The target is an HPr-rel-A system PqqD family protein from Ornithinimicrobium. Its binding site combines a hydrophobic, largely helical patch with loops rich in acidic residues.

Target sequence: MSGAGDAKEQTSTWQRDPAWGVADRPEEGDHGGRVYVAPLDTGIIHVLAGPAAVVCRGALAGHDVDAIREVAARELDVERDDVDPAAVRELLDELVSMGLLRRG

The starting binder is an antibody Fv: VH: QVQLVQSGAEVKKPGASVKVSCKASGYTFTDSNMHWVRQAPGQRPEWMGWIDPESGRTKYSQKFQDRVNLTRDTSASTVFMELINLRFEDTAIYYCIRIRGFGPWGQGTLVTVSS VL: EIVLTQSPLSLPVTLGQPASISCRSSQDLKLEFGLYFLNWFQQRPGQSPRRLIYKASDRSSGVPDRFSGSGSGTDFTLRISRVEAEDIGVYYCMQSLSYPHTFGQGTRLEIK

Folding the sequences together gives this model.
């Protein structure tokens, strides 16, 4: 069982799992652009857009949750306080669950 | 207090260009994107684009993309909106807007395109 | 691009009475994080617009509590609980979900 403890946020940063490739296209589409990710062994491409792209990009830049919220706020034209930290953590957990990110 | 002060009214002929300045004060200039919106007489406002003053990165409405250029001078806390190949329908008040935080729009710059 | 349709376009109201303005979006304005990217602006005669409401329901700083926003998905409402003389002007909804950001046609609030 993880030693994450009760809401201590033991994991504060994330890293790309080296088994995955990433191509970041911040200029594509609407807010947040697109992030293309694929396991190197299968090559099956997943496309992240909107909030998922913003959160992924921030995590890959080494940001913690609050820094990701600030980047998201700028990209989405909202205030940092409008970006729910629990929602950011939920997206990060999904990216870890799929294998793209590792907890730092 | 946050202030956005724009350059004065302009009268231009069709085919000319205009460059409107917007000087920001009362906050850290690079903390917030600066948006531009215009409003023709009696019409709804129309979003033109934004500039990130820190990086200079821009996003433009497709309608204006081939005619608008947003730039900034960080040492002067100023953004500029240039619109080229002016037409009669470009007659409008042009506003700069700081989106994040509470603050007013700029006071507006009337650009009149007249033969 | 997203079309916003306001109704009514002209709204005569007696001082002290409530007013409601509707905005319908051609697309759902929600992104993840549970946010609605629908804003309301007030433009008094001869003035720059000012933001009243963002995220569909949050009042901007300094906006009186007689102004409220509600709605979800594609249907949104601005309500003024008791109209005052200073409320005369044009009200616009605006979406900031997708580029280009777009405004509704405006609703002219008048005192009858």

Binder residues are marked HC (heavy chain) or LC (light chain) and numbered sequentially along each chain; unmarked residues belong to the target. All structures and binding changes are computed predictions, and none is confirmed by experiment. Each mutant is built on and compared with the reference, the best design so far.

LC Leu31, in CDR-L1, rests against the target's Pro51. What does LC L31D do?

Result: Predicted affinity rises, and the mutant becomes the reference. The aspartate still touches Pro51, while neighbouring LC Glu32 gains a hydrogen bond to the Ala52 backbone. The benefit may therefore come from how the loop settles.

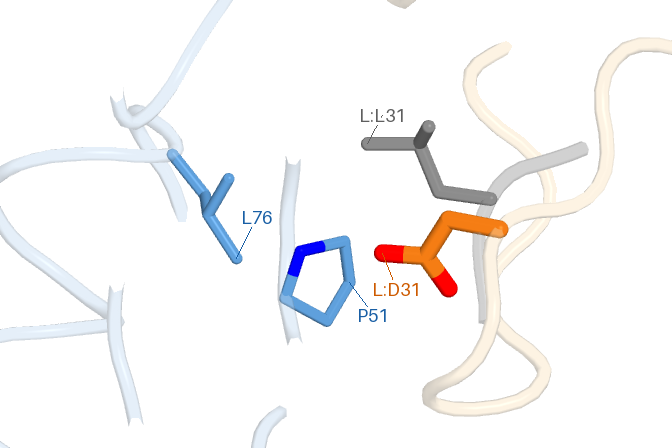
LC L31D near Pro51 and Leu76, with the old side chain gray, the new one orange and target residues blue. In every panel, a dashed line is a polar contact in that particular model; the text goes by what most predictions agree on, which may be fewer bonds.

LC Glu32 now contacts both Pro51 and the Ala52 backbone. What follows from LC E32G?

Result: The mutation is predicted to weaken binding and is dropped. Glycine only grazes Pro51 and has no side chain to bond with Ala52, which probably explains the loss.

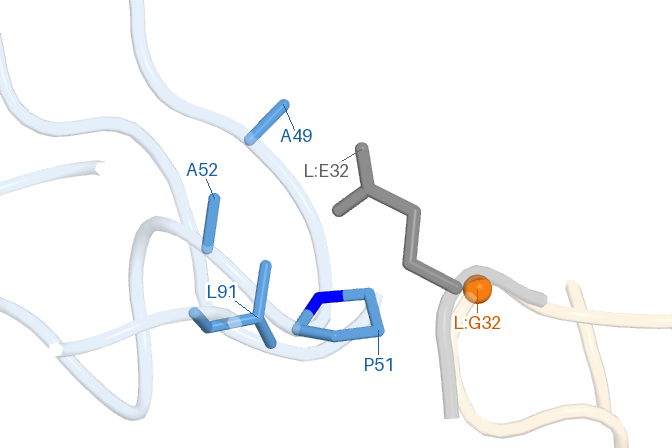
LC E32G beside Ala49, Pro51, Ala52 and Leu91.

LC Phe33 lies among Pro51, Val55, Ala72, Leu76, Val83, Ala87, Val88 and Leu91, while LC Leu35 meets Val78 and Asp82. How do LC F33Y and LC L35I fare together?

Result: The pair is predicted to be beneficial, and both are kept. Tyrosine retains only Pro51, Ala87 and Leu91, and isoleucine hardly reaches Asp82. HC Asn33 gains hydrogen bonds to Asp77, but salt bridges to Arg74 and Glu70 disappear. These contacts do not readily explain the gain.

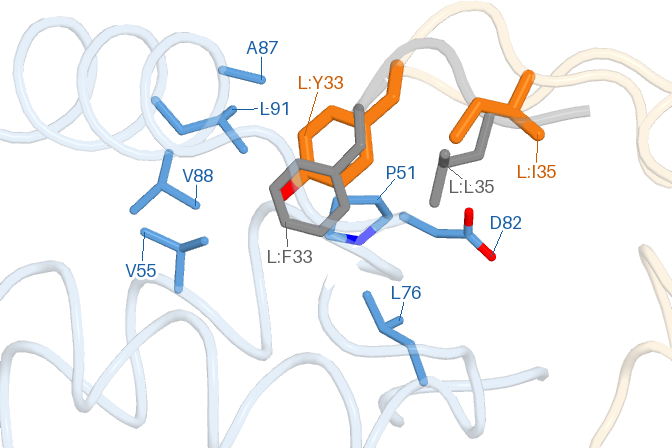
LC F33Y and LC L35I with Pro51, Asp82, Ala87 and Leu91.

HC Asp31, in CDR-H1, brushes Arg74, and LC Glu32 leans on Pro51. What is the effect of HC D31N with LC E32F?

Result: Predicted affinity falls, so the reference stands. The asparagine stays peripheral. Phenylalanine covers Pro51, Ala87 and Leu91, but LC Tyr33 loses Leu91, and hydrogen bonds to Asp77 and Asp30 go. Those losses may outweigh the added packing.

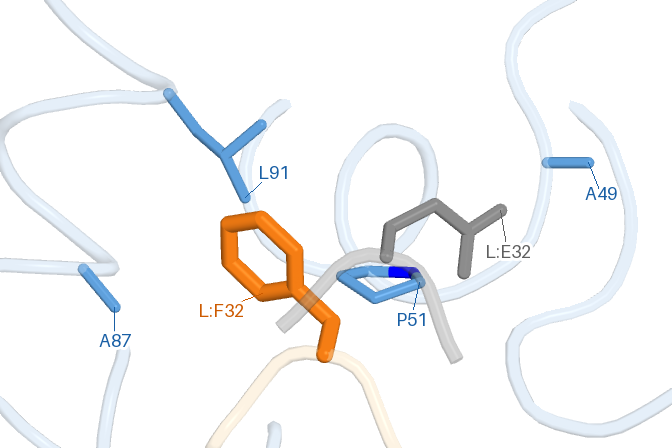
LC E32F against Ala49, Pro51, Ala87 and Leu91.

HC Ile99, in CDR-H3, sits against Asp77, Val78 and Glu79. Does HC I99L matter?

Result: It is predicted to be strongly deleterious and is set aside. Leucine touches the same residues, though HC Arg100 loses its hydrogen bond to His31. The altered branching may disturb the loop here, but the size of the effect is unexplained.

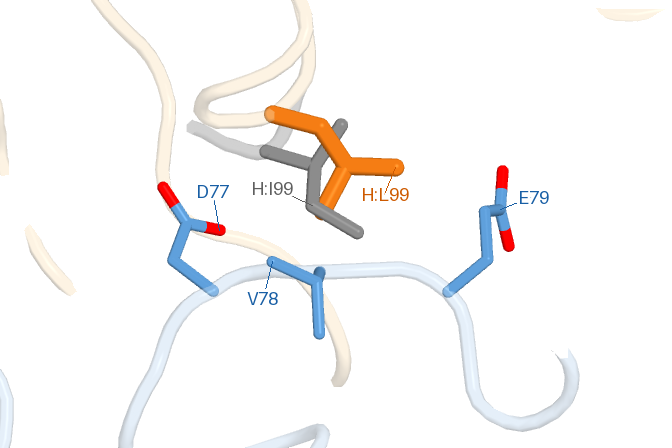
HC I99L alongside Asp77, Val78 and Glu79.

LC Glu32 touches Pro51, and LC Tyr33 spans Pro51, Ala87 and Leu91. What happens with LC E32F plus LC Y33L?

Result: Predicted affinity falls steeply, and neither is kept. Phenylalanine takes Pro51 and Leu91, leaving leucine with Pro51 and Ala87. The patch may prefer a ring at LC 33, although that mutation is not tested alone.

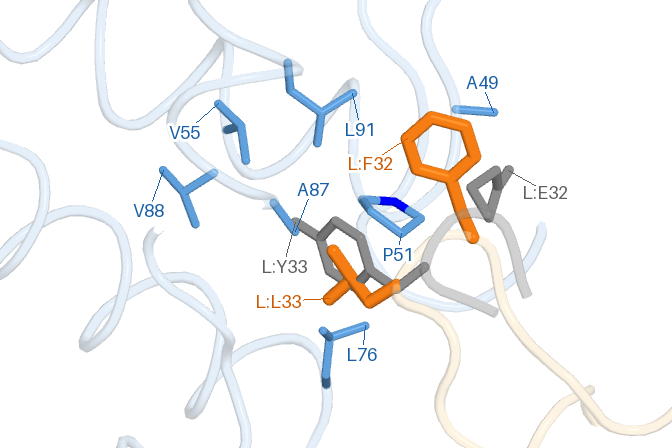
LC E32F and LC Y33L near Pro51, Leu76, Ala87 and Leu91.

HC Arg98, in CDR-H3, forms a salt bridge with Glu79, and LC Ser98, in CDR-L3, hydrogen-bonds to Asp30. How does HC R98Y with LC S98H compare?

Result: This mutant is predicted to diminish binding greatly and is discarded. Histidine preserves the Asp30 bond, but tyrosine finds no stable contact and HC Asn33 releases Asp77. Removing a positive charge beside an acidic loop is a plausible cause, despite new salt bridges elsewhere.

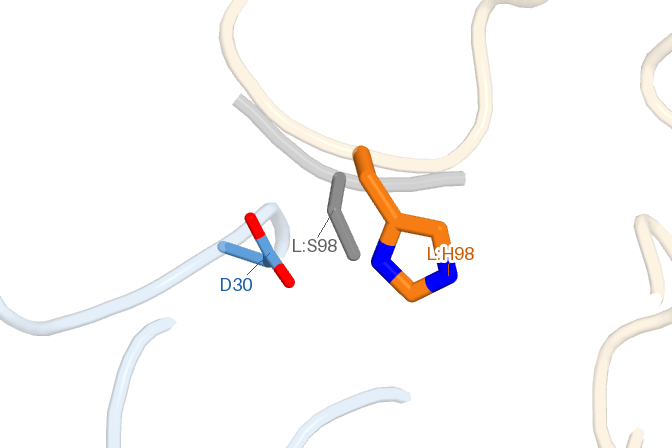
LC S98H next to Asp30.

HC Asp31 lies at the edge of Arg74, while LC Lys55, in CDR-L2, makes a salt bridge with Asp82. What do HC D31A and LC K55I bring?

Result: They are predicted to weaken binding severely, leaving the reference unchanged. The mutant cannot be placed reliably on the target, so its contacts are unknown. Isoleucine cannot pair with Asp82 as lysine does, which may contribute.

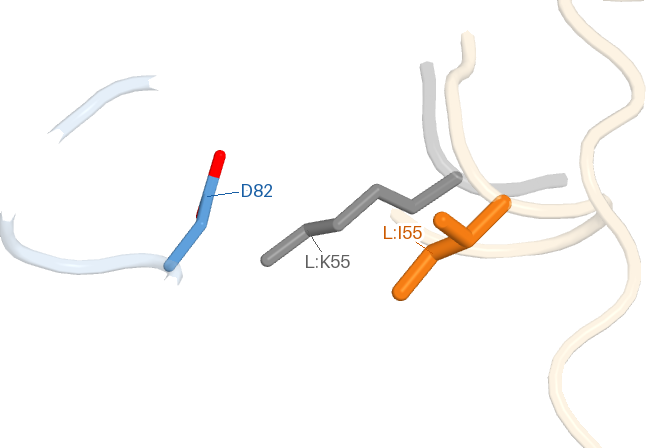
LC K55I by Asp82, with the mutant overlaid on the reference pose.

HC Asn33, in CDR-H1, hydrogen-bonds to Asp77, and HC Ile99 contacts Asp77 through Glu79. What comes of combining HC N33K and HC I99L?

Result: The combination is predicted to be neutral and is not adopted. Lysine forms a salt bridge with Asp77 and bonds to the Glu75 backbone, leucine keeps only Asp77, and bonds to Arg74 return. Since HC I99L alone is so costly, the lysine appears to compensate.

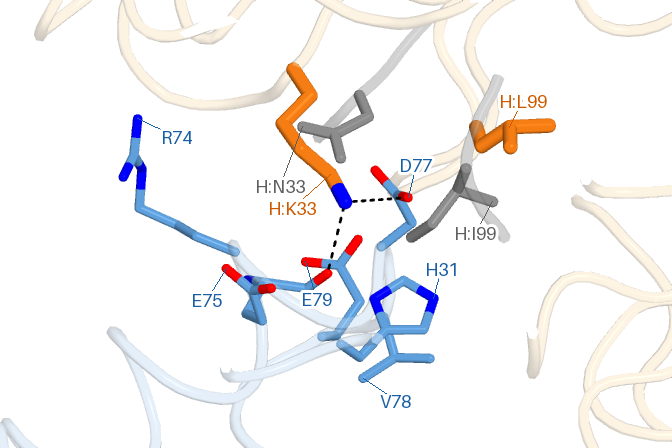
HC N33K and HC I99L around Arg74, Glu75, Asp77, Val78 and Glu79.

HC Asp31 has only a glancing contact with Arg74. What does HC D31N do by itself?

Result: Predicted affinity is about the same, and the reference stays. Asparagine is just as marginal a partner for Arg74. This points to LC E32F as the likelier liability in their earlier pairing.

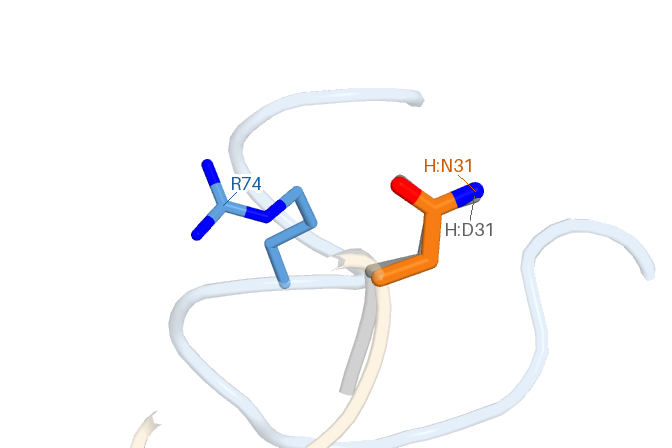
HC D31N close to Arg74.

HC Met34, in CDR-H1, has no lasting target contact, whereas LC His101, in CDR-L3, touches and hydrogen-bonds to His31. How do HC M34I and LC H101L perform?

Result: The pair is predicted to be deleterious and is dropped. Neither new residue engages the target, and HC Asn33 leaves Asp77. Leucine's inability to bond with His31 may be responsible, though an internal effect of HC Ile34 is possible.

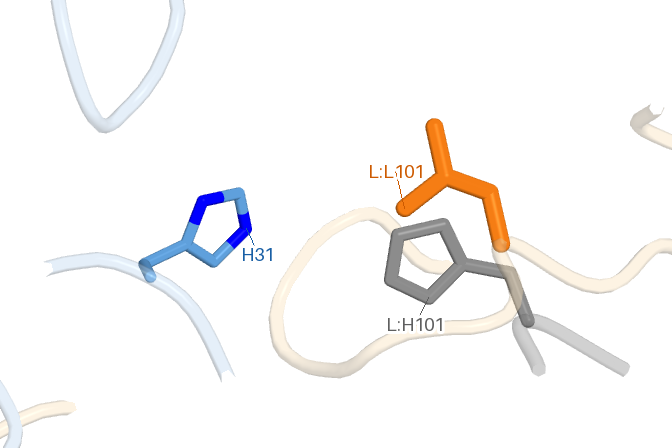
LC H101L facing His31.

HC Asn33 holds Asp77 through hydrogen bonds and packing. What about HC N33K alone?

Result: It is predicted to diminish binding and is not retained. Lysine again reaches Asp77 and Glu75, but HC Arg98 loses its Glu79 salt bridge and HC Ile99 slips off Val78 and Glu79. In this setting, the new charge pair seems to cost more than it supplies.

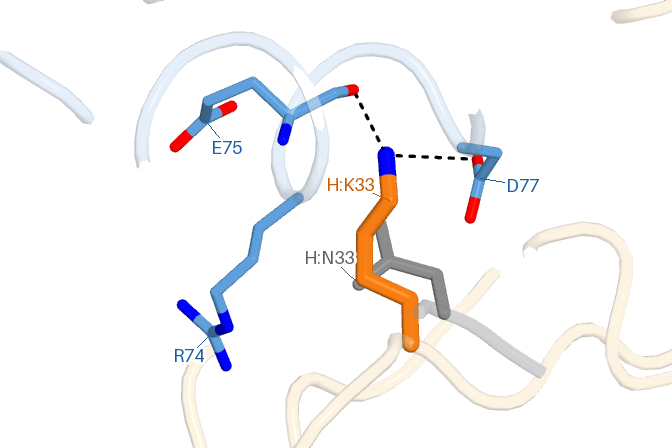
HC N33K with Arg74, Glu75 and Asp77.

LC Ser98 bonds to Asp30, and LC Tyr99 packs and hydrogen-bonds with both Asp30 and His31. Where do LC S98R and LC Y99N lead?

Result: Predicted affinity falls sharply, and both are rejected. No dependable model of the complex emerges. Losing the ring that lies against this target loop may matter, but the bulky arginine could also interfere.

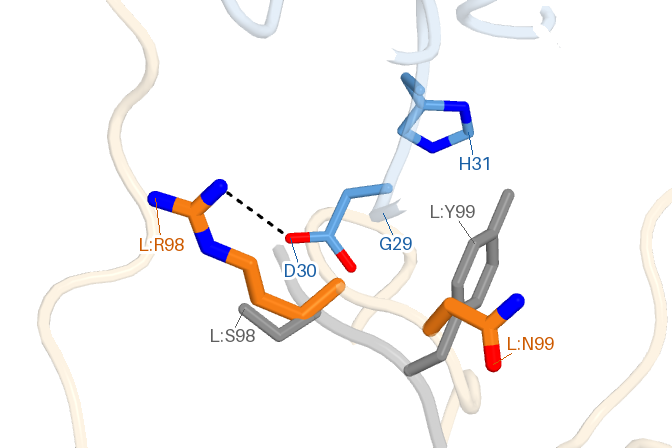
LC S98R and LC Y99N near Gly29, Asp30 and His31.

HC Asp31 skims Arg74, and LC Asp31 now scarcely meets Pro51. What is the outcome of HC D31Y with LC D31F?

Result: The mutant is predicted to be highly deleterious, so the reference holds. Tyrosine bonds to Glu79 and phenylalanine settles on Pro51 and Leu76, while HC Asn33 loses Asp77. Together with LC L31D, this suggests that LC 31 suits aspartate better than a hydrophobic residue, though the HC mutation may share the blame.

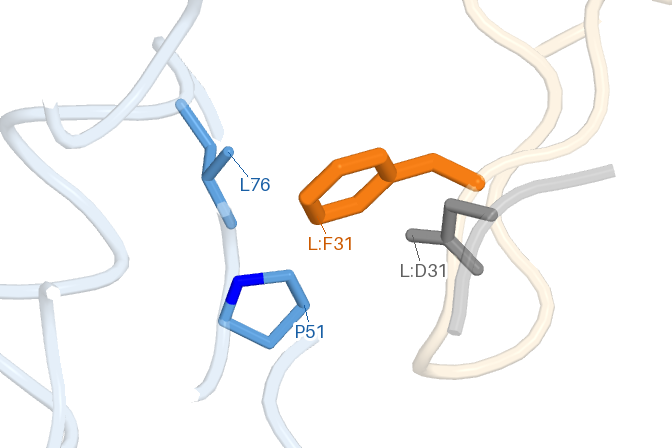
LC D31F beside Pro51 and Leu76.

HC Ile99 lies along Asp77, Val78 and Glu79, and LC Glu32 abuts Pro51. What happens when HC I99L joins LC E32F?

Result: Together they are predicted to strengthen binding, giving a new reference. The binder shifts on the target: leucine touches only Asp77, and phenylalanine covers Pro51, Ala87 and Leu91. HC Asn33 gives up its Asp77 bonds, while HC Thr30, HC Asp31 and HC Asp52 engage Arg74. Neither mutation looks helpful in earlier mutants, so the shifted pose may be what accommodates both.

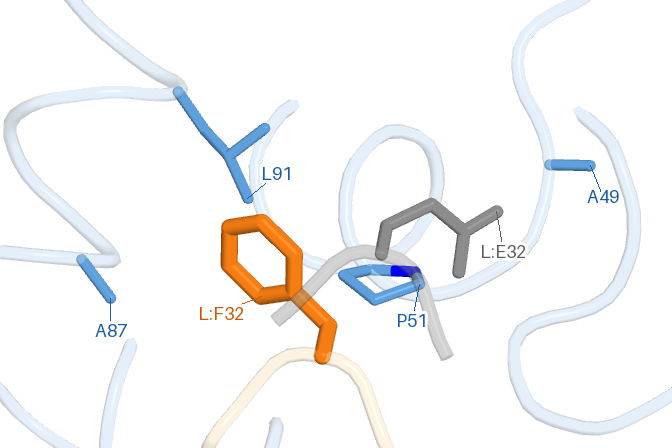
LC E32F among Ala49, Pro51, Ala87 and Leu91.

HC Asn33 now only brushes Arg74 and Asp77, while LC Tyr99 still holds Asp30 and His31. How does the reference respond to HC N33K with LC Y99H?

Result: The pair is predicted to boost binding, and both are carried forward. Lysine pairs with Asp77 and bonds to the Glu75 backbone. Histidine keeps the packing and trades a hydrogen bond to His31 for one to Asp30. The lysine may fit now because the asparagine has little left to lose, but the credit cannot be divided.

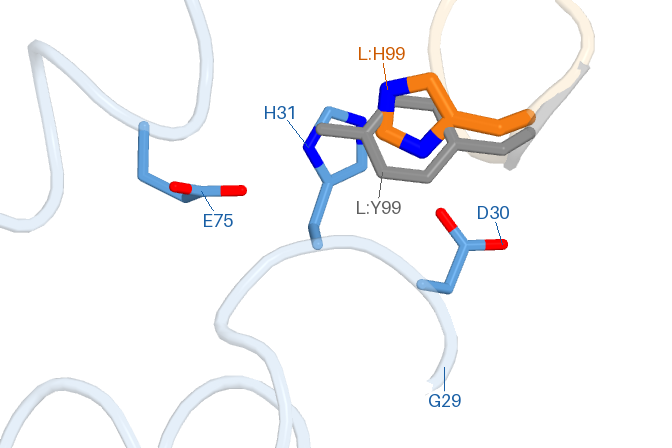
LC Y99H with Gly29, Asp30, His31 and Glu75.

HC Thr30, in CDR-H1, and LC Leu97, in CDR-L3, make backbone hydrogen bonds to Arg74 and His31, respectively. What do HC T30S and LC L97E change?

Result: They are predicted to weaken binding and are left out. Serine loses the Arg74 bond, while glutamate keeps the one to His31. The lost bond or the added negative charge near an acidic loop could be the cause.

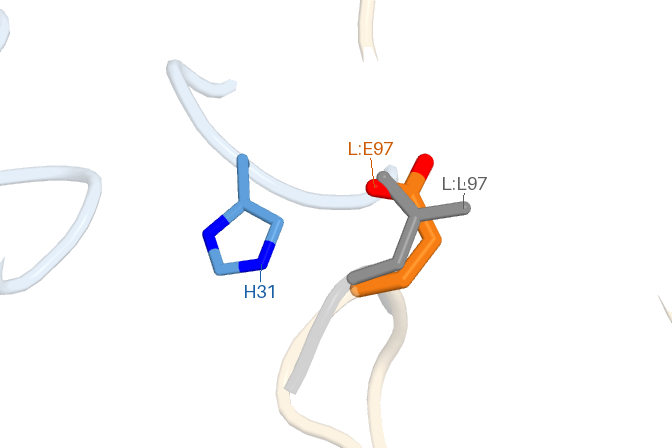
LC L97E next to His31.

LC Phe32 covers Pro51, Ala87 and Leu91, and LC Ile35 meets Val78 and Asp82. How do LC F32I and LC I35M fare?

Result: A large fall in predicted affinity rules them out. Methionine keeps the same partners, but isoleucine reaches only Pro51, and LC Asp58 comes near the like-charged Asp82. Reduced coverage of the hydrophobic patch is a likely contributor.

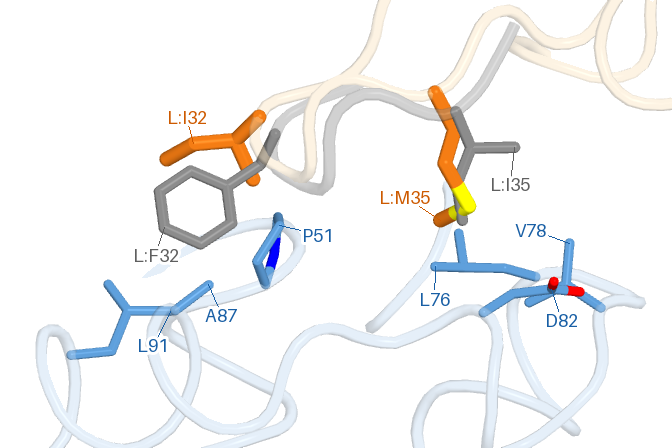
LC F32I and LC I35M near Pro51, Val78, Asp82, Ala87 and Leu91.

The best design overall carries HC N33K and I99L with LC L31D, E32F, F33Y, L35I and Y99H. It is predicted to bind far better than the starting Fv, and its interface is modelled with confidence.

Final sequence: VH: QVQLVQSGAEVKKPGASVKVSCKASGYTFTDSKMHWVRQAPGQRPEWMGWIDPESGRTKYSQKFQDRVNLTRDTSASTVFMELINLRFEDTAIYYCIRLRGFGPWGQGTLVTVSS VL: EIVLTQSPLSLPVTLGQPASISCRSSQDLKDFYGIYFLNWFQQRPGQSPRRLIYKASDRSSGVPDRFSGSGSGTDFTLRISRVEAEDIGVYYCMQSLSHPHTFGQGTRLEIK

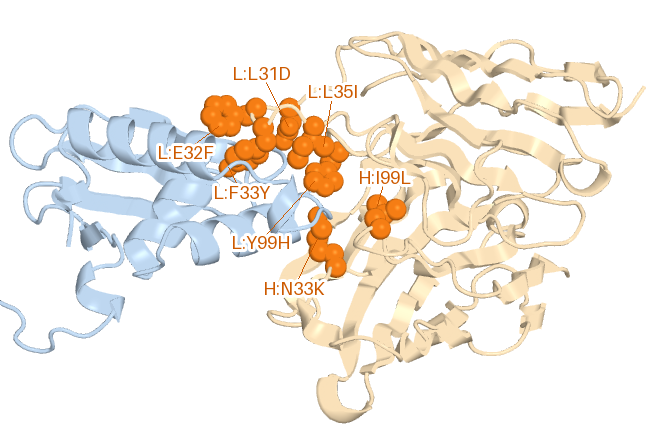
The final complex, with the target pale blue, the binder pale orange and side chains that differ from the start as orange spheres.

On the hydrophobic patch around Pro51, Leu76, Ala87 and Leu91, the predictions favor aromatic rings at LC 32 and LC 33, flanked by aspartate at LC 31, with LC Ile35 and LC Phe37 against Val78. Along the acidic stretch they favor positive partners: HC Lys33 for Asp77, HC Arg100 for Glu70 and Glu79, and LC Lys55 for Asp82. Arg74 is met by the acidic HC Asp52 and HC Glu54 and by backbone hydrogen bonds involving CDR-H1. At Asp30 and His31, the preference is for a ring that can hydrogen-bond at LC 99.

The predictions disfavor mutants that shrink LC 32, remove the ring at LC 33 or LC 99, or strip the charge from HC 98 or LC 55, although most of that evidence comes from paired mutations. They also warn against judging mutations in isolation: LC Phe32 and HC Leu99 are favored only together, and HC Lys33 joins an improved design only with both present and alongside LC His99.